Shaping a nanobody to fit ADP-ribosylation factor

The surface this nanobody covers is part helix and part loop. A helical stretch offers leucine, valine and tyrosine side chains, while the neighboring loops expose bare backbone close to a lysine. It belongs to an ADP-ribosylation factor from Porphyridiaceae.

Target sequence: MGGAMSTAYVDRYRQRNQKSGRRGILIIGLDGAGKTTVTYQITLGKHVNTVPTMGHNKESMKYEGRKLDLFDVGGSMLVRETWRLYARAADAIIFVVDSADTARLEEAALTLKKLFYTDEQLKKPNPGLANTTLLILANKQDAPGALPSSKIERYFEPDSLPCRAAQVVPCDARSGENIQAGLMWLVNEI

Starting nanobody: QVQLQESGGGLVQAGGSLRLSCAASGTTFSRSIMGWYRQAPGKERELVAGITFEGLTVYADSVKSRFTISRDNAKNTVYLQMNSLKPEDTAVYYCAATPYSGPDLDYWGQGTQVTVSS

The two are predicted to dock like this:
């Protein structure tokens, strides 16, 4: 038997975790962007506990003395509808982008932007994400045709998003290049 | 292989109620996100409501407060209680499901027609 979770309930959950020193990071992106590989690189070389939770894609770890909950959530159409719920419970978002899949960059940018607004015209910022830190990983930099981070920024316009801080970092999740640098920036901002 | 079977559609007068059901079979979907989409003639398929295995819900603005999604995990079944129906709710309603593990893609039912007359 399932039940509804109110916005107030999600906000209290986030606040209690923050008081205990625990921080949530939501890892999302379109299908095929490389989220699983990014999650692997984030946890590589760290003490990782797979903790049974109500959600299957939650992993807990320590990073530089911080307790982190990682929510690796899928990117199919139905799953994207739940992103806003998980995003409100998290302190940070890692959005993984396939830099070489130029046909889907506009879709990815719009999908991410919609999280930060409550209306279809993208005029009413989502107050639940006003203090959220956003890391956009421009992944697959090793692939032919991958766009540099400056061109990825043109699609995503991170500075215009109504959040606490946003940055685009080019990376190659298969090699791990720049993943830890991006994570360090993100953790220092939360 | 996953199969989703919708039921509960039909013709109803404005202001009335219907309850849609969708049962998953053929493979265990014990940990999945499930939901309902609808498509009216000449329009894009749109989300109506979604529910996580944990019970967290999302609703389209147009149906909020009138529709309630729920699930029975023991029966692998999701429900959509539709109250205060309006003619603009007329559409084919599709059940959708996505497992938390496995391929990152949605599974769809065949759809059930809901018609709301004035």
């Amino acid at each position: 038997m399932g039940g509804a979770m109110s916005t107030a309930y999600v906000d209290r959950y986030r606040q209690r975790n923050q008081k205990s020193g625990r921080r949530g990071i939501l890892i999302i992106g379109l299908d095929g962007a490389g989220k699983t590989t990014v999650t692997y690189q984030i946890t590589l070389g760290k003490h990782v506990n797979t903790v049974p939770t109500m959600g299957h894609n939650k992993e807990s770890m320590k990073y530089e003395g911080r307790k982190l909950d990682l929510f690796d959530v899928g990117g199919s159409m139905l799953v994207r509808e739940t992103w806003r719920l998980y995003a409100r419970a998290a302190d940070a978002i890692i959005f993984v982008v396939d830099s070489a899949d130029t046909a889907r960059l506009e879709e990815a940018a719009l999908t991410l932007k919609k999280l930060f607004y409550t209306d279809e015209q993208l005029k009413k910022p989502n107050p639940g994400l006003a203090n959220t830190t956003l890391l956009i990983l421009a992944n697959k930099q090793d692939a032919p045709g991958a766009l540099p981070s400056s061109k990825i920024e043109r699609y995503f316009e991170p500075d215009s998003l109504p959040c606490r801080a946003a940055q685009v970092v080019p990376c190659d999740a298969r090699s791990g290049e720049n993943i830890q640098a991006g994570l360090m920036w993100l953790v220092n901002e939360i | 292989q996953v199969q989703l079977q919708e039921s509960g559609g039909g013709l109803v007068q404005a202001g009335g109620s219907l309850r849609l059901s969708c049962a998953a079979s053929g493979t265990t979907f014990s940990r999945s996100i499930m939901g309902w989409y609808r498509q009216a003639p000449g329009k894009e398929r749109e989300l109506v409501a979604g529910i996580t295995f944990e019970g967290l819900t999302v609703y389209a603005d147009s149906v909020k407060s009138r529709f309630t999604i729920s699930r029975d995990n023991a029966k692998n079944t999701v429900y959509l209680q539709m109250n205060s129906l309006k003619p603009e709710d007329t559409a084919v309603y599709y059940c959708a499901a996505t497992p938390y593990s496995g391929p990152d893609l949605d599974y769809w039912g065949q759809g059930t027609q809901v018609t709301v007359s004035s």

Every structure and binding outcome here is computed, not measured. Residues are numbered sequentially along each chain, without an antibody scheme, and belong to the binder unless labeled as the target's. Each variant is made from the best design so far, called the parent.

The first variant is D104S/L105S, in CDR3, the third binding loop. D104 forms a salt bridge with target K35, rests against target G74 and G75, and hydrogen bonds to the backbone of target G75 and S76. L105 only grazes target S76. Versus the parent, the pair is predicted to bind worse. No reliable bound arrangement emerges. Losing the aspartate is the likelier cause, though this variant cannot separate the two edits. The parent stays.

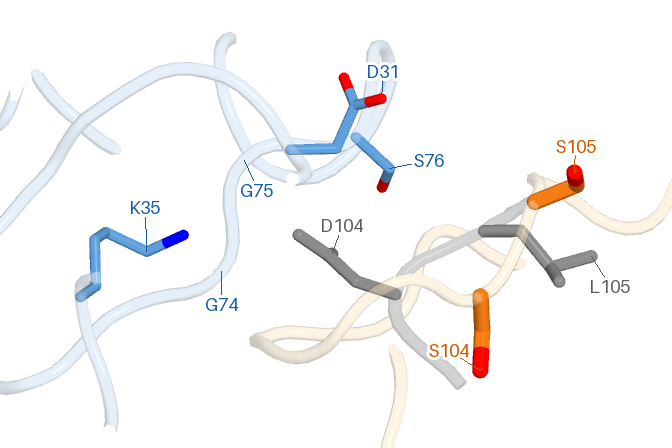
D104S/L105S laid onto the parent's pose near target K35, G75 and S76, with old side chains gray, new ones orange and target residues blue. Here and below, any dashes link polar atoms that lie close in one sampled model; a bond that most other predictions lack is treated as absent in the text.

G55D adds an acidic side chain in CDR2, where the glycine has no consistent contact with the target. Bearing this substitution, the binder is predicted to bind more strongly. D55 finds no lasting partner either, but L56 gains a contact with target M54 while V58 loses one with target E81. The benefit may be indirect, and the contacts do not clearly explain it. This variant becomes the parent.

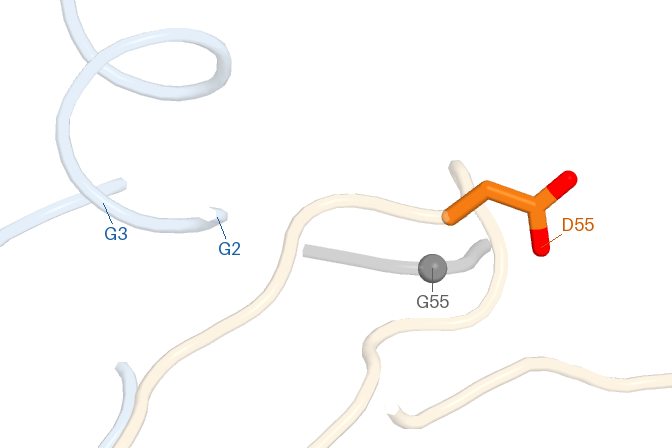
G55D, shown with target G2 and G3.

L56F/Y100K changes two loops. L56 lies against target S6, Y9 and M54, while Y100 touches target H56 and N57 and hydrogen bonds to both. Introducing the pair lowers the predicted affinity. F56 keeps target S6 and Y9 and trades target M54 for target L85, which V58 no longer touches. K100 meets target G55 and H56 without the hydrogen bonds. The bulkier ring or the new charge could be responsible, and neither edit is kept.

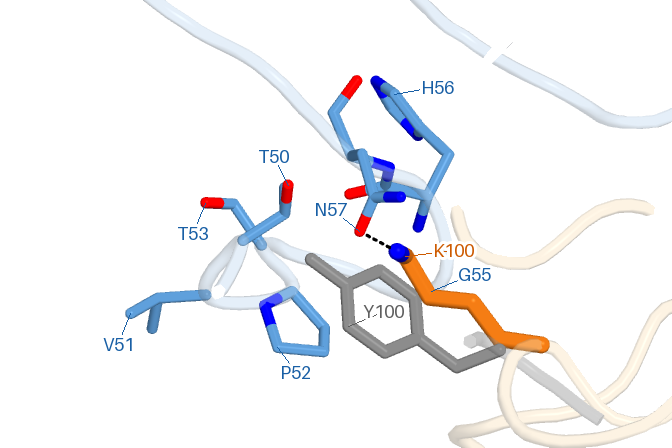
Y100K beside target G55, H56 and N57.

I33V/Y100L shrinks two side chains. I33, in CDR1, sits against target L78 and V79, and Y100 bonds to target N57 and the backbone of target H56. This double trim strengthens predicted binding. V33 keeps both hydrophobic partners and L100 rests on target G55 and H56, although L56 loses target M54 and W108 loses target M77. The tyrosine's hydrogen bonds therefore look dispensable, but neither edit can claim the gain alone. Both are carried forward.

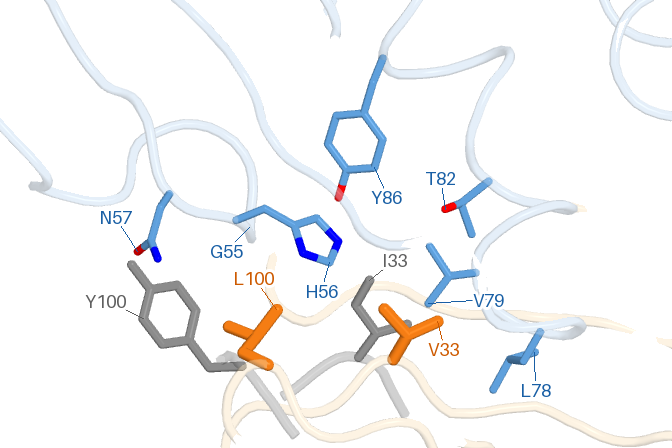
I33V/Y100L with target G55, H56, L78 and V79.

Next is R31K/D106I. R31 brushes target P52, while D106 hydrogen bonds to target S76 and the backbone of target M77 and L78. Compared with the parent, the variant is expected to bind far worse. K31 just reaches target N57, and I106 retains only a glancing contact with target S76. Y37 and L100 gain bonds to the target backbone, but E54 loses its bond to target Y86. Aspartate suits the exposed backbone NH groups at the start of a helix, a role isoleucine cannot fill, which probably explains the loss. Both edits are dropped.

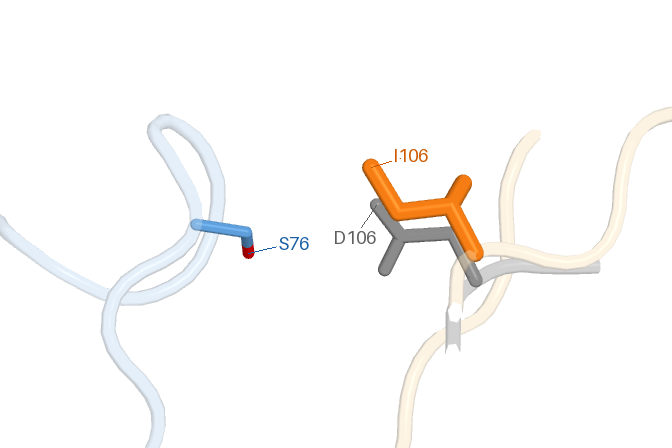
D106I near target S76, with the parent laid onto the new pose.

E54Y replaces a CDR2 glutamate that touches target M54 and hydrogen bonds to target Y86 and the backbone of target G55. With this substitution, the binder holds the target far less strongly in the model. Y54 leans on target T53 and M54 and makes neither bond, suggesting that extra surface contact is a poor exchange for the carboxylate's polar links. The parent keeps E54.

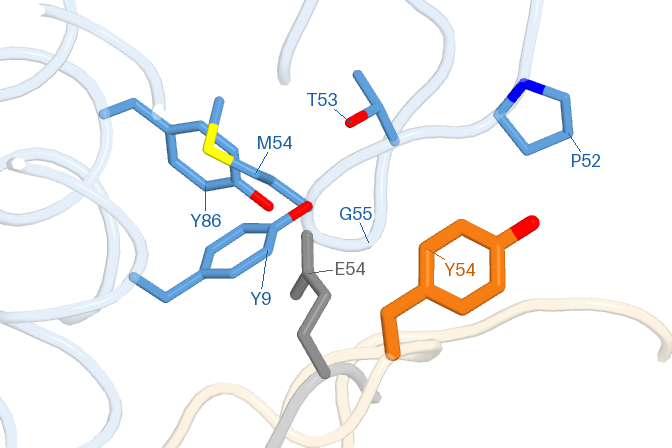
E54Y among target T53, M54, G55 and Y86.

T57G/D106T alters T57, which bonds to the backbone of target G3, and D106, which bonds to target S76, M77 and L78. Introducing these edits sharply lowers the computed affinity. The G57 backbone bonds to target S6, but T106 hardly reaches target S76, and E54 again loses its bond to target Y86. New contacts from T98 and L100 do not compensate. A hydroxyl seems unable to stand in for the carboxylate, though a more flexible CDR2 may also contribute. The parent is unchanged.

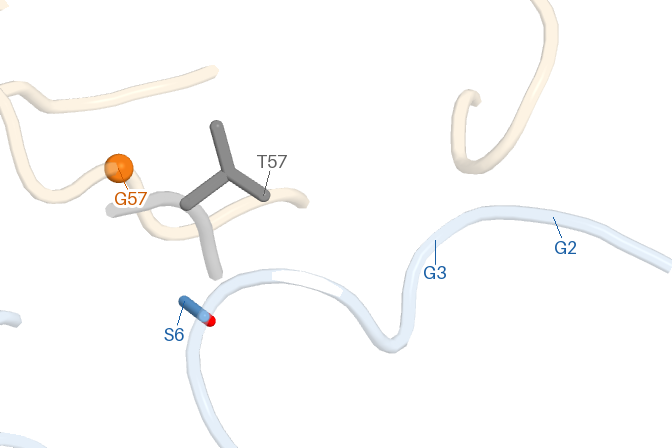
T57G near target G2, G3 and S6.

E54H/D104N replaces two acids. E54 bonds to target G55 and Y86, and D104 pairs with target K35 while bonding to the backbone of target G75 and S76. This removal of two negative charges greatly weakens predicted binding. The binder cannot be placed with confidence, so there are no new contacts to read. Asparagine has roughly the shape of aspartate but cannot form its salt bridge. Either edit could account for the loss, and neither is kept.

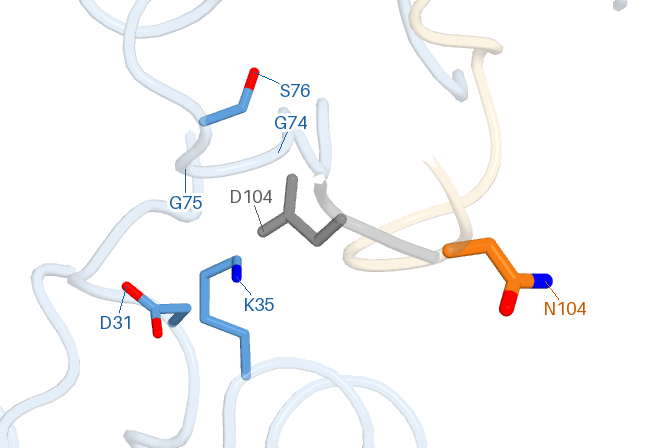
D104N with target D31, K35, G75 and S76.

V33I/D104S restores the original isoleucine where V33 touches target L78 and V79, and puts serine where D104 meets target K35. Against the parent, this pair is predicted to bind far worse. Again the model finds no dependable placement. Since earlier parents carried I33 and formed an interface, suspicion falls on the serine. The variant is set aside.

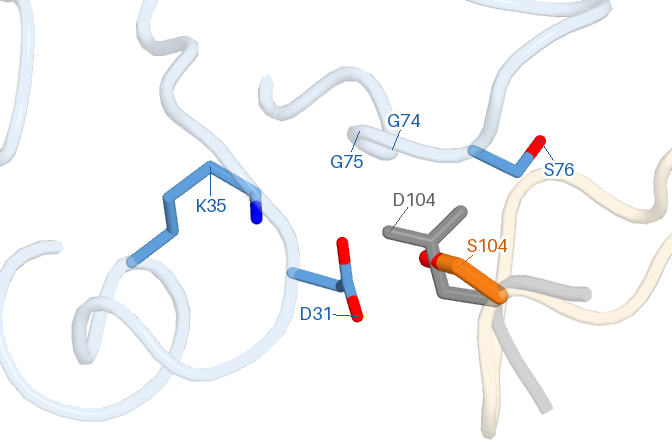
D104S, from the V33I/D104S pair, with target K35, G74, G75 and S76.

D104S now appears alone, at the aspartate that links target K35 to the backbone of target G75 and S76. Carrying just this substitution, the binder is expected to bind far less strongly. Its position on the target is uncertain, and this time only one edit can be responsible. Serine is probably too short to span these partners, and it has no charge to offer the lysine. D104 stays.

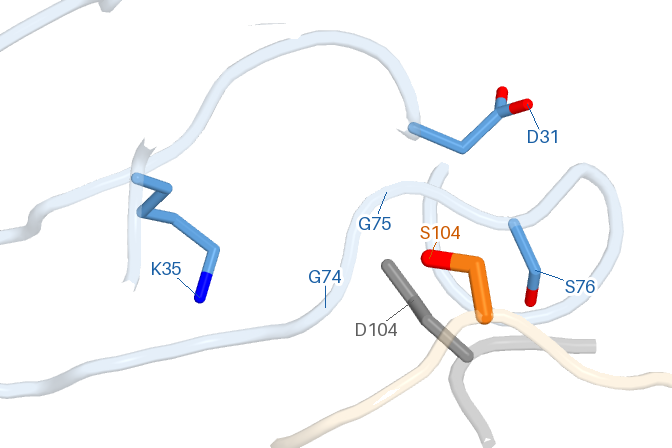
D104S alone, with target D31, K35, G74, G75 and S76.

F53V/L105K changes F53, which rests on target G55, and L105, which skims target S76. Introducing the pair raises the predicted affinity. V53 now sits against target H56, while K105 stays at the margin of target S76. The smaller valine may fit this loop better, or lysine may suit a position with so little target contact, but their shares cannot be separated. This variant becomes the parent.

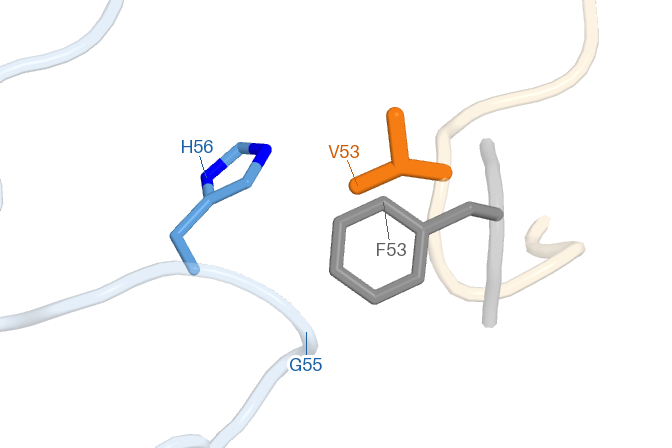
F53V next to target G55 and H56.

R31N/S32L edits two CDR1 residues, neither of which holds a steady contact with the target. This change outside the main interface greatly weakens modelled binding. N31 grazes target G55 and H56, and L32 has no regular partner. Despite a few new contacts elsewhere, V33 loses target V79 and E54 loses target Y86. One possibility is that the larger leucine reshapes the loop and displaces its neighbors. Both edits are discarded.

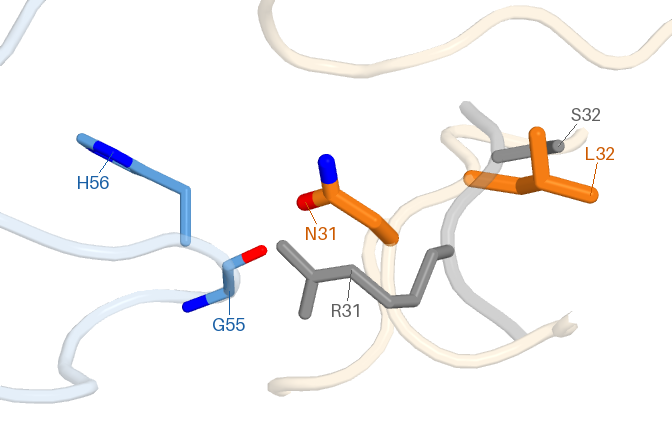
R31N/S32L, shown with target G55 and H56.

T52H puts a ring in place of a CDR2 threonine nestled against target T82 and Y86. Relative to the parent, it is predicted to bind far worse. No trustworthy pose results, so the reason is uncertain, but histidine may simply not fit the space that threonine fills against the helix. T52 remains.

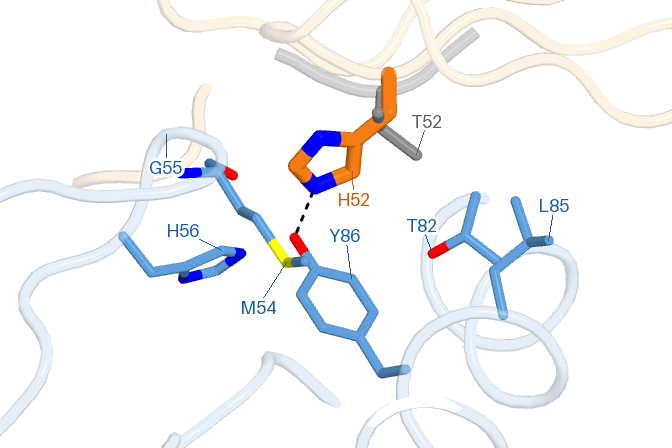
T52H among target H56, T82, L85 and Y86.

R31N/P99S changes one residue in CDR1 and one in CDR3, both without consistent target contacts. Bearing these substitutions, the binder has about the same predicted binding strength. Neither new residue engages the target. The tolerance of R31N here points to S32L, alone or in combination, as the trouble in R31N/S32L. With no clear gain, the parent stays.

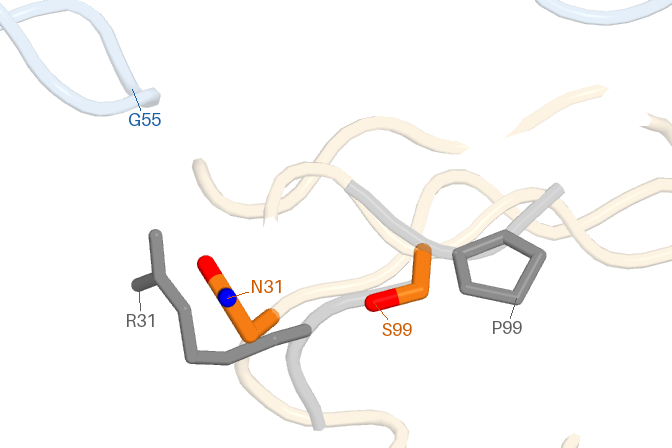
R31N/P99S, shown with target G55.

T52G/L56S cuts back T52, which touches target T82 and Y86, and L56, which touches target S6, Y9 and L85. Introducing both lowers the computed affinity by a wide margin. The model settles on no convincing complex. Probably too little side chain remains to cover these helical surfaces, though the blame cannot be divided. Neither edit is kept.

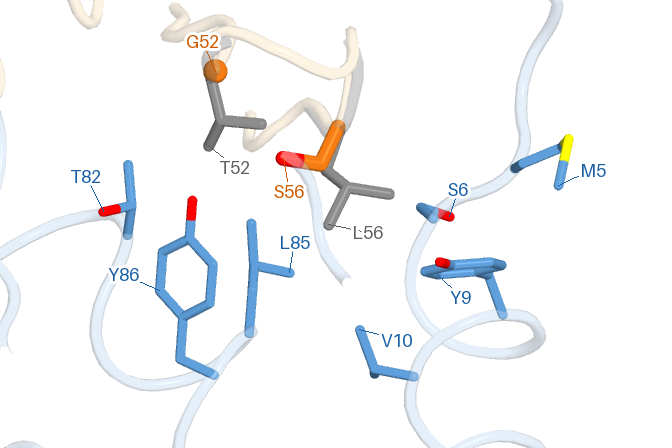
T52G/L56S laid onto the parent's pose, with target S6, Y9, T82, L85 and Y86.

Y59L replaces a tyrosine that only brushes target R84. This edit at the edge of CDR2 leaves predicted binding about where it is. L59 makes a similarly faint contact with target G2, so the position seems to contribute little with either side chain. The parent is retained.

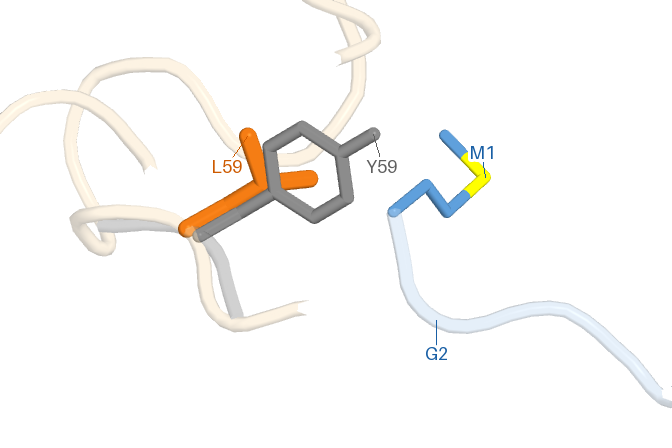
Y59L near target M1 and G2.

L100Q/D106Y changes L100, which lies on target H56, and D106, which touches and bonds to target S76, M77 and L78. Versus the parent, the pair is expected to bind far worse. Q100 bonds to target Y86 and, backbone to backbone, to target G74. Y106 touches target S76 and L78 but keeps only the bond to the latter's backbone. As in the other D106 variants, D104 loses target G74. The thinned network at position 106 is the likeliest cause, and the parent stays.

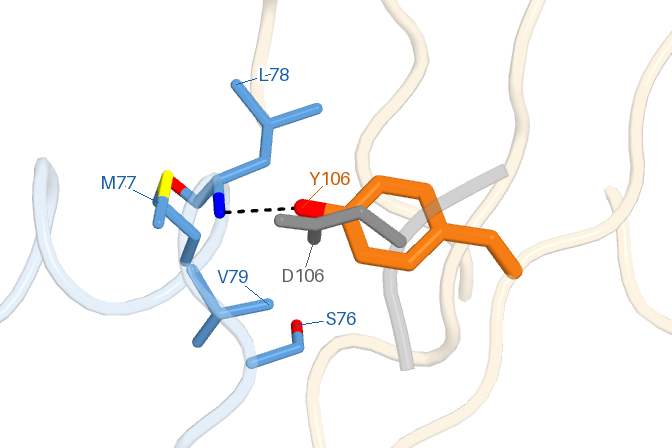
D106Y beside target S76, M77, L78 and V79.

The best design overall is I33V/F53V/G55D/Y100L/L105K. It is predicted to bind far better than the starting nanobody, and its interface is modelled with confidence.

Final sequence: QVQLQESGGGLVQAGGSLRLSCAASGTTFSRSVMGWYRQAPGKERELVAGITVEDLTVYADSVKSRFTISRDNAKNTVYLQMNSLKPEDTAVYYCAATPLSGPDKDYWGQGTQVTVSS

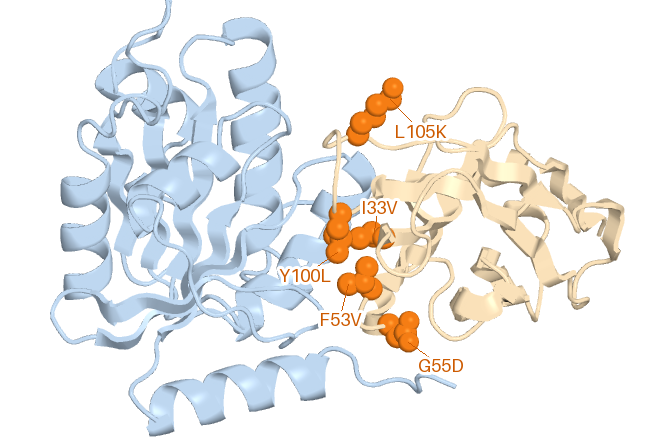
The whole final complex, with the target pale blue, the binder pale orange and side chains that differ from the start as orange spheres.

The predictions favor a binder built around three acids: D104 for target K35 and the nearby loop backbone, D106 for target S76, M77 and L78, and E54 for target Y86. Single edits support D104 and E54. D106 is only ever changed alongside another residue, but every variant lacking it fares far worse.

Around these, the models favor modest, mostly hydrophobic side chains: V33 on target L78 and V79, T52 on target T82 and Y86, V53 and L100 on target H56, and L56 across target S6, Y9 and L85. Positions 31, 55, 59, 99 and 105 appear to leave some room for change. The edits to avoid, by these predictions, are replacing any of the three acids, making position 52 or 56 much larger or smaller, and probably adding bulk at position 32, even though it has no steady contact with the target.